The starting design is an antibody Fv directed at a plasmid stabilization system protein from Haliscomenobacter. Residues are numbered sequentially along each chain, and those without a VH or VL label belong to the target.

Target: MANSYQIVVTPRAEQKLEDIVFYVKENASEETAEKVRKGILETIKSLAKMPTAHPLVPEISTEQVVFRRIMKWSYRIIYTIKENELTVVVVEINHEKEDLEKLKGVIL

Starting design: VH: QVQLQQPGAELVKPGASVKLSCKASGYTFTDSYMHWVKQRPGRGLEWIGRINPNQNYVAYNEKFKSKATLQVDKPSSTAYMQLSSLTSEDSAVYYCARLTFENFSLYLYWGQGTTLTVSS VL: QAVVTQESALTTSPGETVTLTCRSSTGAEDTIIIYNWVQEKPDHLFTGLIGGTRNRTPGVPARFSGSLIGDKAALTITGGQTEDEAIYFCALSGLKYLVFGGGTKLTVL

Backbone model:
Amino acid sequence: MANSYQIVVTPRAEQKLEDIVFYVKENASEETAEKVRKGILETIKSLAKMPTAHPLVPEISTEQVVFRRIMKWSYRIIYTIKENELTVVVVEINHEKEDLEKLKGVIL
Amino acid sequence: QVQLQQPGAELVKPGASVKLSCKASGYTFTDSYMHWVKQRPGRGLEWIGRINPNQNYVAYNEKFKSKATLQVDKPSSTAYMQLSSLTSEDSAVYYCARLTFENFSLYLYWGQGTTLTVSS
Amino acid sequence: QAVVTQESALTTSPGETVTLTCRSSTGAEDTIIIYNWVQEKPDHLFTGLIGGTRNRTPGVPARFSGSLIGDKAALTITGGQTEDEAIYFCALSGLKYLVFGGGTKLTVL
Repeated sequence: MANSYQIVVTPRAEQKLEDIVFYVKENASEETAEKVRKGILETIKSLAKMPTAHPLVPEISTEQVVFRRIMKWSYRIIYTIKENELTVVVVEINHEKEDLEKLKGVIL
Repeated sequence: QVQLQQPGAELVKPGASVKLSCKASGYTFTDSYMHWVKQRPGRGLEWIGRINPNQNYVAYNEKFKSKATLQVDKPSSTAYMQLSSLTSEDSAVYYCARLTFENFSLYLYWGQGTTLTVSS
Repeated sequence: QAVVTQESALTTSPGETVTLTCRSSTGAEDTIIIYNWVQEKPDHLFTGLIGGTRNRTPGVPARFSGSLIGDKAALTITGGQTEDEAIYFCALSGLKYLVFGGGTKLTVL
């Protein structure tokens, strides 16, 4: 039986979600922006199960902290897992084209 | 050491506005929310809203959307809450509380509270 | 809107272990939520004890711990002391909201 993980979304990751939603609202519609918000949030909630099933992000991982990502559409959700606490920590949400190297030292 | 400093008391008249302050000190923080909380005797704690200081994104309890306005001044590390059209129902202790993400954990730190008295 | 439920009062004795509980009406499966525990002592002295459901705030005595037990958040005081007599609030933090329980008055006799 797979464990169920608690999900923490950092203030930074929530900020990035709101930036995405605002951009979509301004460049498409409020209806489309809400669809994007809902889809990203449901994808984040899916990490409560089997969070180790998704690819590593070696570009920003260290010996102390391993990052993984899950995709929703063109959006990348970056997280780490605190296994001893059964907790997924979502630290970043961005577009798949954004440069991962810019995240070093930022998401800590 | 004190991380959140609030004035101890404010006395204001009905119908006026007041701007309550919450100065964060002792640390440079990068990943936090500032929450505001109301306490009246016998009525528990009511969440007013929160602000993400990096982009001024604000979420409000619907009850307080027309009463409170949250702002930050990043250079001074000070959060503000303005309360408008004050009535006796606004007399309370108001706390700022910082939810901080550090070392992949969340922590909640409280100010000492400001006692607001709205009196004719 | 979520409703957070706590025991209204509990009594313990010095040296005893006591567990306070906190339940959300929305359940953890419906939202991205975490629990915080806050102690109120006389003269409106508020201290954050537990953040992120499980993480003791730096400087808080080791006798305080946070956990999930089934669908409830729990604050455990192991070897309670007379100075632990206080009101304990559970706070449910979701995205864009924070909801407090009614508080548990802990009496230490």

VH lies against the helical stretch from Pro11 to Asp19, and its CDR-H3 reaches a largely nonpolar patch around Val65, Phe67 and Val91. VL contacts the strand from Gln6 to Val9, the helix bearing Lys45, and Glu85 in a loop. All structures and effects on binding described here are predictions of a computer model, not measurements.

## Trial 1: VH F104R, VL I32Y

VH Phe104 fills the nonpolar patch, while VL Ile32 rests against Ile7, Ile44 and Lys45. Predicted binding is much weaker, and no reliable pose emerges. Charge in the patch or extra bulk near Ile44 could be responsible.

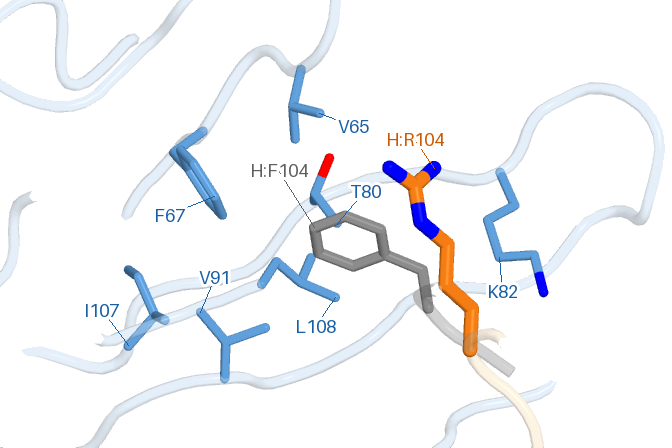
VH F104R beside Val65, Phe67 and Val91, with the old side chain gray, the new one orange and target residues blue. These views use one predicted model apiece and draw its polar contacts as dashes; the text goes by what most predictions agree on, which may be fewer bonds.

## Trial 2: VL D30W, K96L

VL Asp30 grazes Lys45, and VL Lys96 forms a salt bridge with Glu18 while lying near the like-charged Arg37. The variant scores far below the parent and cannot be placed with confidence. Trading two charges for hydrophobic groups may suit this polar surface poorly.

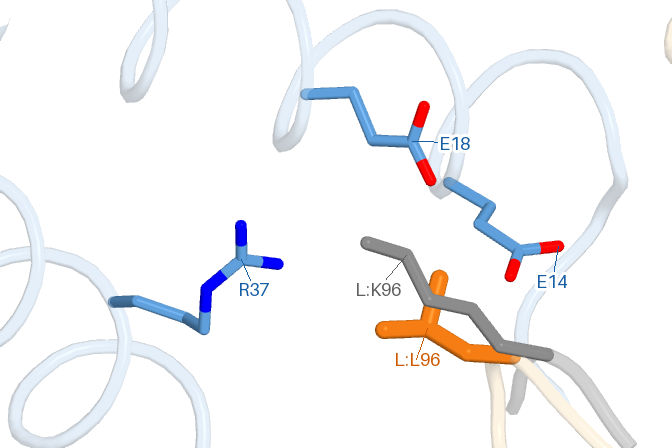
VL K96L near Glu14, Glu18 and Arg37.

## Trial 3: VH S32Y, VL I34D

VH Ser32 brushes Pro11, and VL Ile34 lies against Gln6. By the model, the variant is far less likely to bind. Its pose is uncertain, but a carboxylate beside the nonpolar Ile7 and Val8 is one plausible cost.

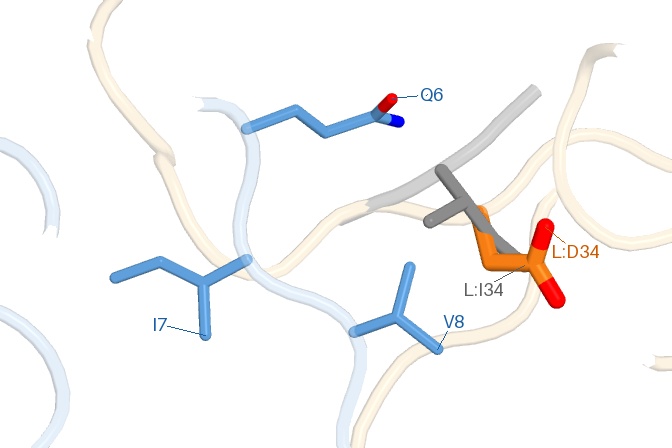
VL I34D beside Gln6, Ile7 and Val8.

## Trial 4: VH Q55T, F101H, VL N55H

VH Gln55 contacts Gln15, VH Phe101 covers Thr10, Pro11 and Val89, and VL Asn55 hydrogen-bonds to Glu85. The modelled interaction gets much weaker, leaving no dependable pose. Histidine may be too polar for the Pro11 and Val89 surface, though the changes cannot be separated.

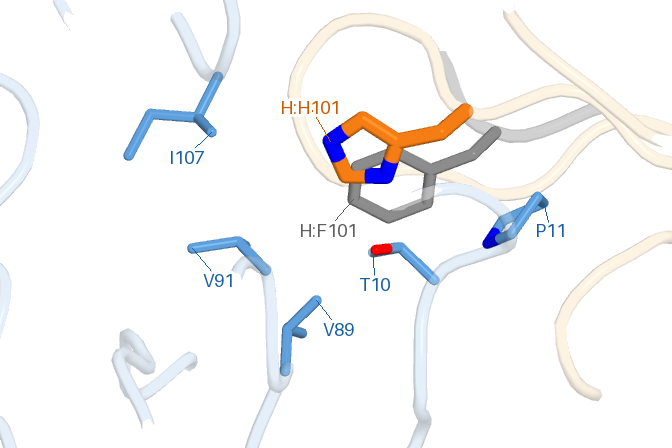
VH F101H near Thr10, Pro11 and Val89.

## Trial 5: VH Y57L, F104Y, VL K96I

VH Tyr57 lies on Glu18 and hydrogen-bonds to Asp19, VH Phe104 occupies the patch, and VL Lys96 pairs with Glu18. Predicted binding weakens sharply. VH Leu57 only skims Gln15, VH Tyr104 leans on Lys82 instead of the patch, and VL Ile96 makes a backbone hydrogen bond with Glu14. Losing both the patch and the partners of Glu18 and Asp19 probably contributes.

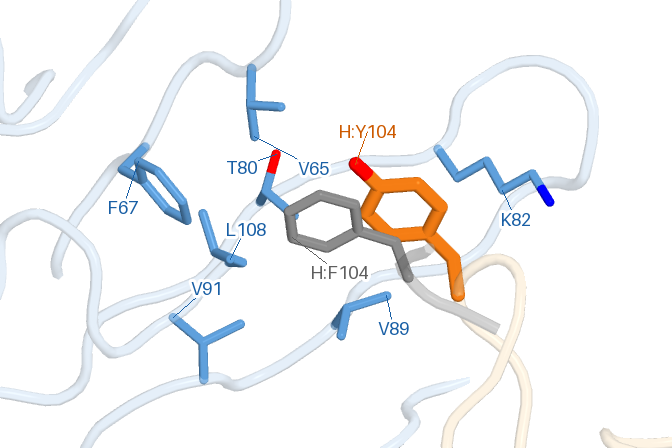
VH F104Y among Val65, Phe67 and Lys82.

## Trial 6: VH N52E, N54D, Q55N

VH Asn52 hydrogen-bonds to the Pro11 backbone, while VH Asn54 and Gln55 lie against Gln15. This variant falls far below the parent, with no trustworthy pose. The new carboxylates may be repelled by a helix already carrying Glu14, Glu18 and Asp19.

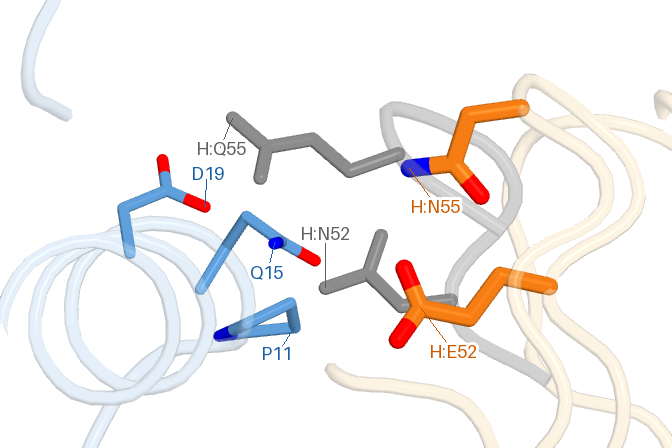
VH N52E and Q55N near Pro11, Gln15 and Asp19.

## Trial 7: VH R50H, VL D30T, N55S

VH Arg50 forms a salt bridge with Glu14, VL Asp30 just reaches Lys45, and VL Asn55 bonds to Glu85. Binding becomes far less likely in the model, which settles on no clear pose. Shorter and mostly neutral, histidine is probably a poor substitute for arginine opposite Glu14, but the VL changes may also matter.

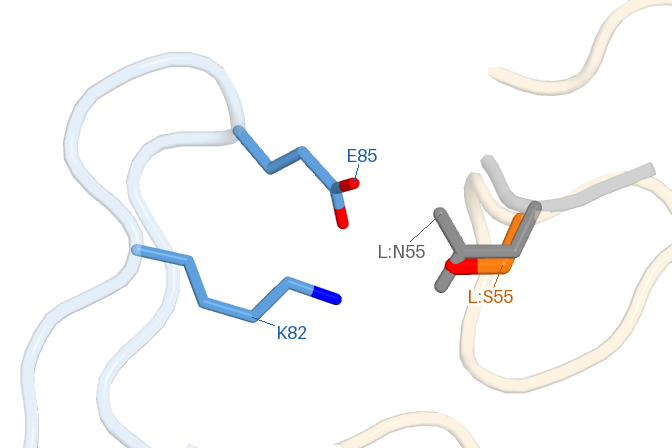
VL N55S near Lys82 and Glu85.

## Trial 8: VH Y33W, F104N

VH Tyr33 rests on Pro11 and Glu14, hydrogen-bonding to the latter, and VH Phe104 sits in the patch. Predicted binding is weaker. VH Trp33 preserves the tyrosine's contacts, whereas VH Asn104 touches only Lys82. The vacated patch is a likely cause, although the VH Asn52 hydrogen bond and VL Lys96 salt bridge also disappear.

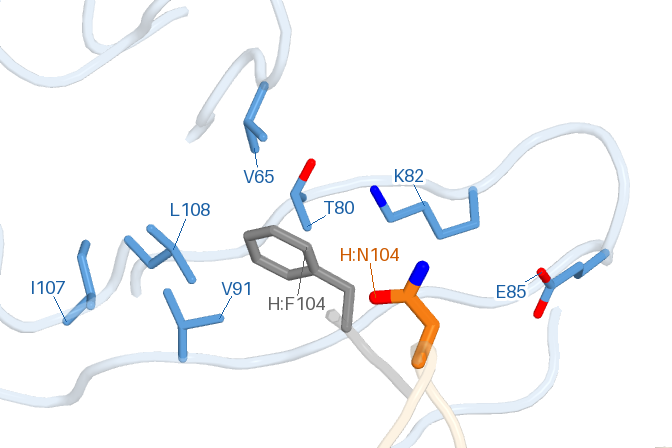
VH F104N near Val65, Lys82 and Val91.

## Trial 9: VH F104G, S105T

Besides filling the patch, VH Phe104 bonds to Lys82 through its backbone, and VH Ser105 also hydrogen-bonds to Lys82. The pair of changes scores far below the parent. VH Gly104 keeps the backbone bond, but VH Thr105 makes no lasting contact. That bond apparently cannot compensate for an empty patch and, perhaps, a looser loop.

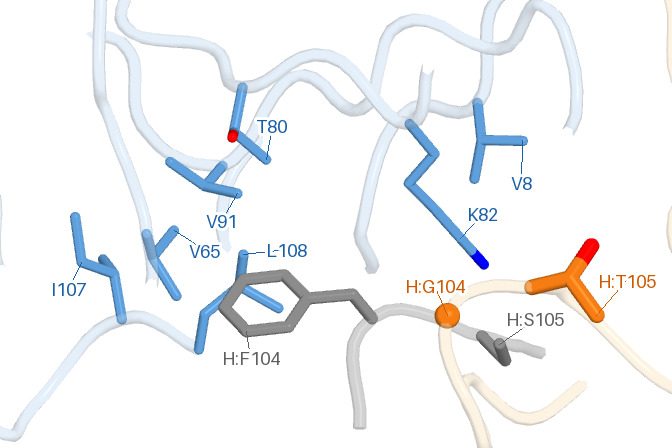
VH F104G and S105T near Val65, Lys82 and Val91.

## Trial 10: VH D31N, F104Y, S105Y

VH Asp31 grazes Pro11, VH Phe104 holds the patch, and VH Ser105 bonds to Lys82. The modelled interaction becomes much weaker. VH Asn31 still grazes Pro11, and VH Tyr105 reaches Glu85 and Thr87. VH Tyr104 touches Thr80, Lys82, Val89 and Leu108 but misses Val65 and Phe67, suggesting that adjacent large rings shift the loop.

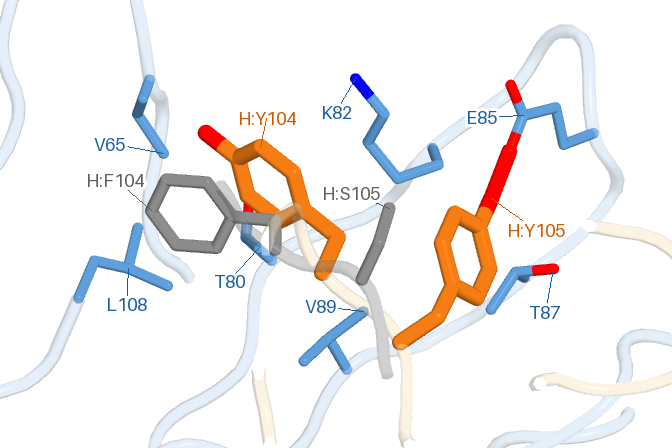
VH F104Y and S105Y near Thr80, Lys82, Glu85 and Thr87.

## Trial 11: VH N52D, S105P, VL T31G

VH Asn52 bonds to the Pro11 backbone, VH Ser105 bonds to Lys82, and VL Thr31 lightly touches Lys45. By the model, this variant is much less likely to bind, and its placement is unresolved. Aspartate brings negative charge toward the acidic helix, while proline constrains CDR-H3; either could be costly.

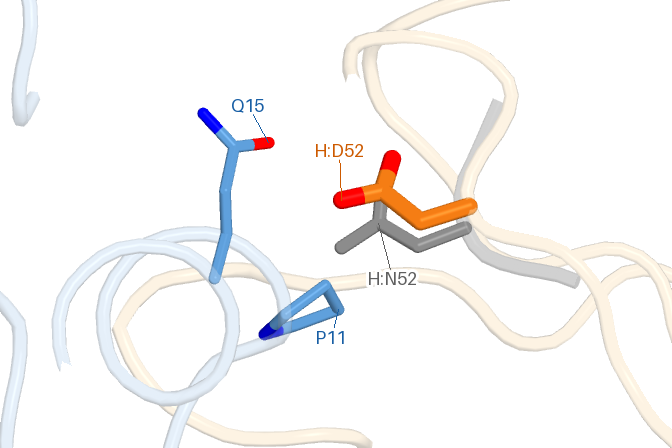
VH N52D near Pro11 and Gln15, with the variant laid onto the parent's pose.

## Trial 12: VH N52L, F104Y, VL T31N

VH Asn52 bonds to the Pro11 backbone, VH Phe104 fills the patch, and VL Thr31 brushes Lys45. Predicted binding is stronger, and this variant becomes the parent.

VH Leu52 settles against Pro11 and Glu14. VH Tyr104 now stays on Val65, Phe67 and Thr80 and adds a hydrogen bond to the Ile107 backbone. VL Asn31 bonds to the backbones of Ile7 and Lys45. Closer packing and new hydrogen bonds plausibly share the credit. Given trials 5 and 10, the tyrosine's fit seems to depend on the accompanying changes.

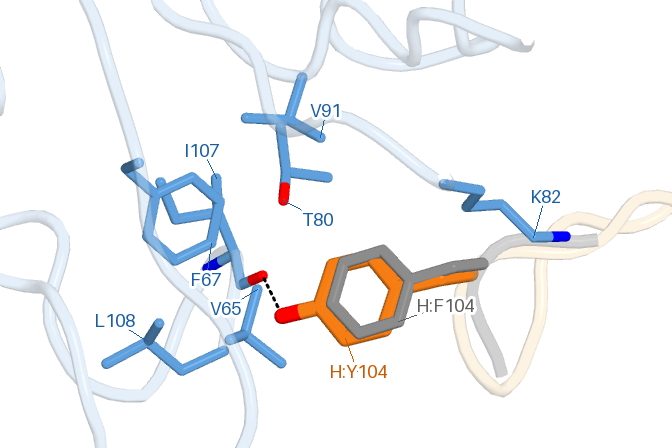
VH F104Y among Val65, Phe67, Thr80 and Ile107.

## Trial 13: VH Q55K, VL L98M

In the new parent, VH Gln55 only skims Gln15 and Asp19, and VL Leu98 has no persistent target contact. The variant scores above the parent and replaces it. VH Lys55 forms a salt bridge with Asp19, while VL Met98 remains out of contact and VL Asn55 loses its bond to Glu85. Charge complementarity is the likeliest explanation, though an indirect effect of the methionine is possible.

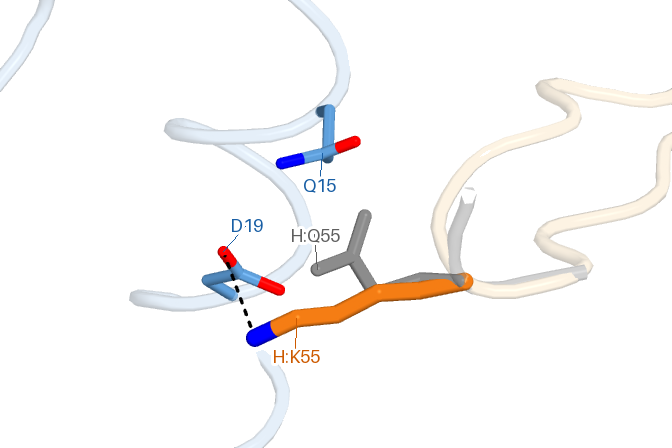
VH Q55K beside Gln15 and Asp19.

## Trial 14: VH Y57F, Y104P, VL L95E

VH Tyr57 lies along Gln15, Glu18 and Asp19, bonding to the last. VH Tyr104 occupies the patch, and VL Leu95 contacts Val9, Glu14 and Leu41. Predicted binding is far weaker. VH Phe57 retains only Glu18, and VH Pro104 touches only Lys82. VL Glu95 pairs with Arg37 but also approaches Glu18, so the new salt bridge probably cannot offset repulsion and lost packing.

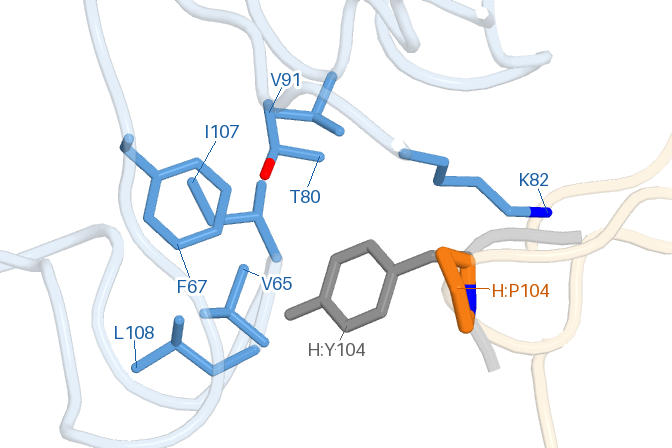
VH Y104P near Val65, Phe67 and Lys82.

## Trial 15: VH Y104K, VL L95V

The changes replace VH Tyr104 in the patch and VL Leu95 against Val9, Glu14 and Leu41. The modelled interaction is essentially unchanged, and the parent is kept. VH Lys104 reaches Val65 and Leu108 and retains the backbone bond to Lys82, while VL Val95 still touches Leu41. Lysine's long hydrocarbon stem may partly stand in for a ring.

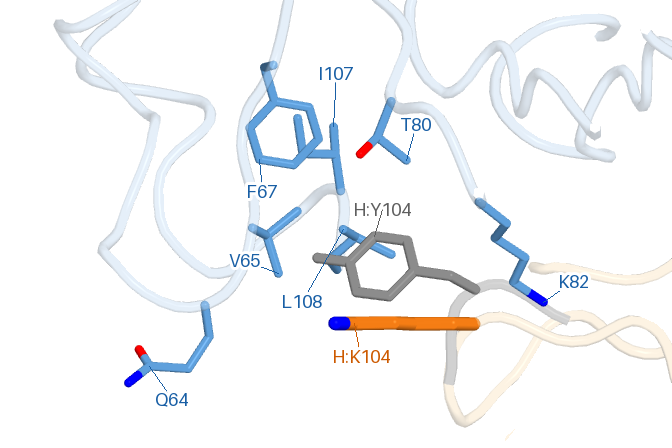
VH Y104K near Val65, Lys82 and Leu108.

## Trial 16: VH L106P, VL N31G, I34H

VH Leu106 rests on Val8 and Pro11, VL Asn31 bonds to the Lys45 backbone, and VL Ile34 grazes Gln6 and Val8. The variant scores about level with the parent, which stays. VH Pro106 loses contact and VL Gly31 nearly does, but VL His34 presses against Gln6 and Val8, and VH Phe101 also reaches Val8. These gains may balance the losses.

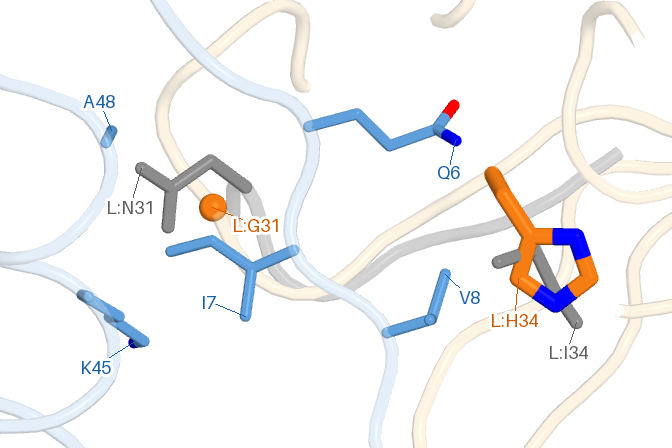
VL N31G and I34H near Gln6, Val8 and Lys45.

## What the predictions favor

The best design is that of trial 13, carrying VH N52L, Q55K and F104Y with VL T31N and L98M. Its predicted binding is much stronger than the starting design's, and its interface is modelled with confidence.

Final design: VH: QVQLQQPGAELVKPGASVKLSCKASGYTFTDSYMHWVKQRPGRGLEWIGRILPNKNYVAYNEKFKSKATLQVDKPSSTAYMQLSSLTSEDSAVYYCARLTFENYSLYLYWGQGTTLTVSS VL: QAVVTQESALTTSPGETVTLTCRSSTGAEDNIIIYNWVQEKPDHLFTGLIGGTRNRTPGVPARFSGSLIGDKAALTITGGQTEDEAIYFCALSGLKYMVFGGGTKLTVL

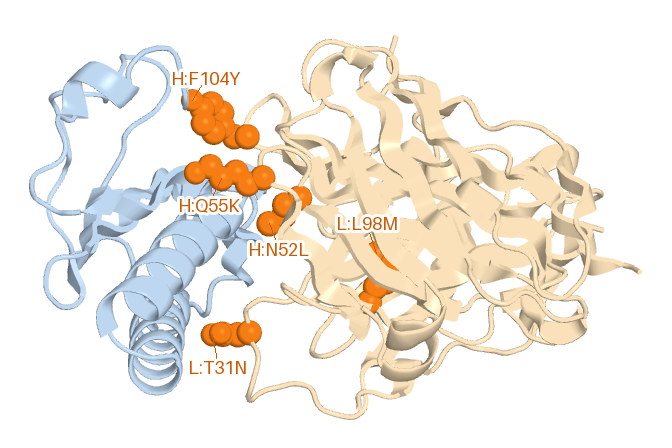
The final complex, with the target pale blue, the binder pale orange and side chains that differ from the start as orange spheres.

On the acidic helix, the predictions favor positive charge and hydrogen-bond donors: VH Arg50 and Tyr33 at Glu14, and VH Lys55 and Tyr57 at Asp19. Nonpolar side chains suit the neighboring surfaces, with VH Leu52 and Phe101 on Pro11, VL Ile32 at Ile7 and Ile44, and VL leucine or valine at position 95 against Leu41.

VH position 104 appears to need a side chain that reaches Val65. Phenylalanine does so, as do tyrosine and lysine in suitable surroundings, although the variant with arginine fares poorly. VH Leu106, VL Asn31 and the Ser105 bond from VH to Lys82 seem more negotiable.

The predictions argue against acidic residues facing the acidic helix, short side chains at VH 104, and a second bulky ring beside it. Because every trial combines changes, these preferences remain inferences.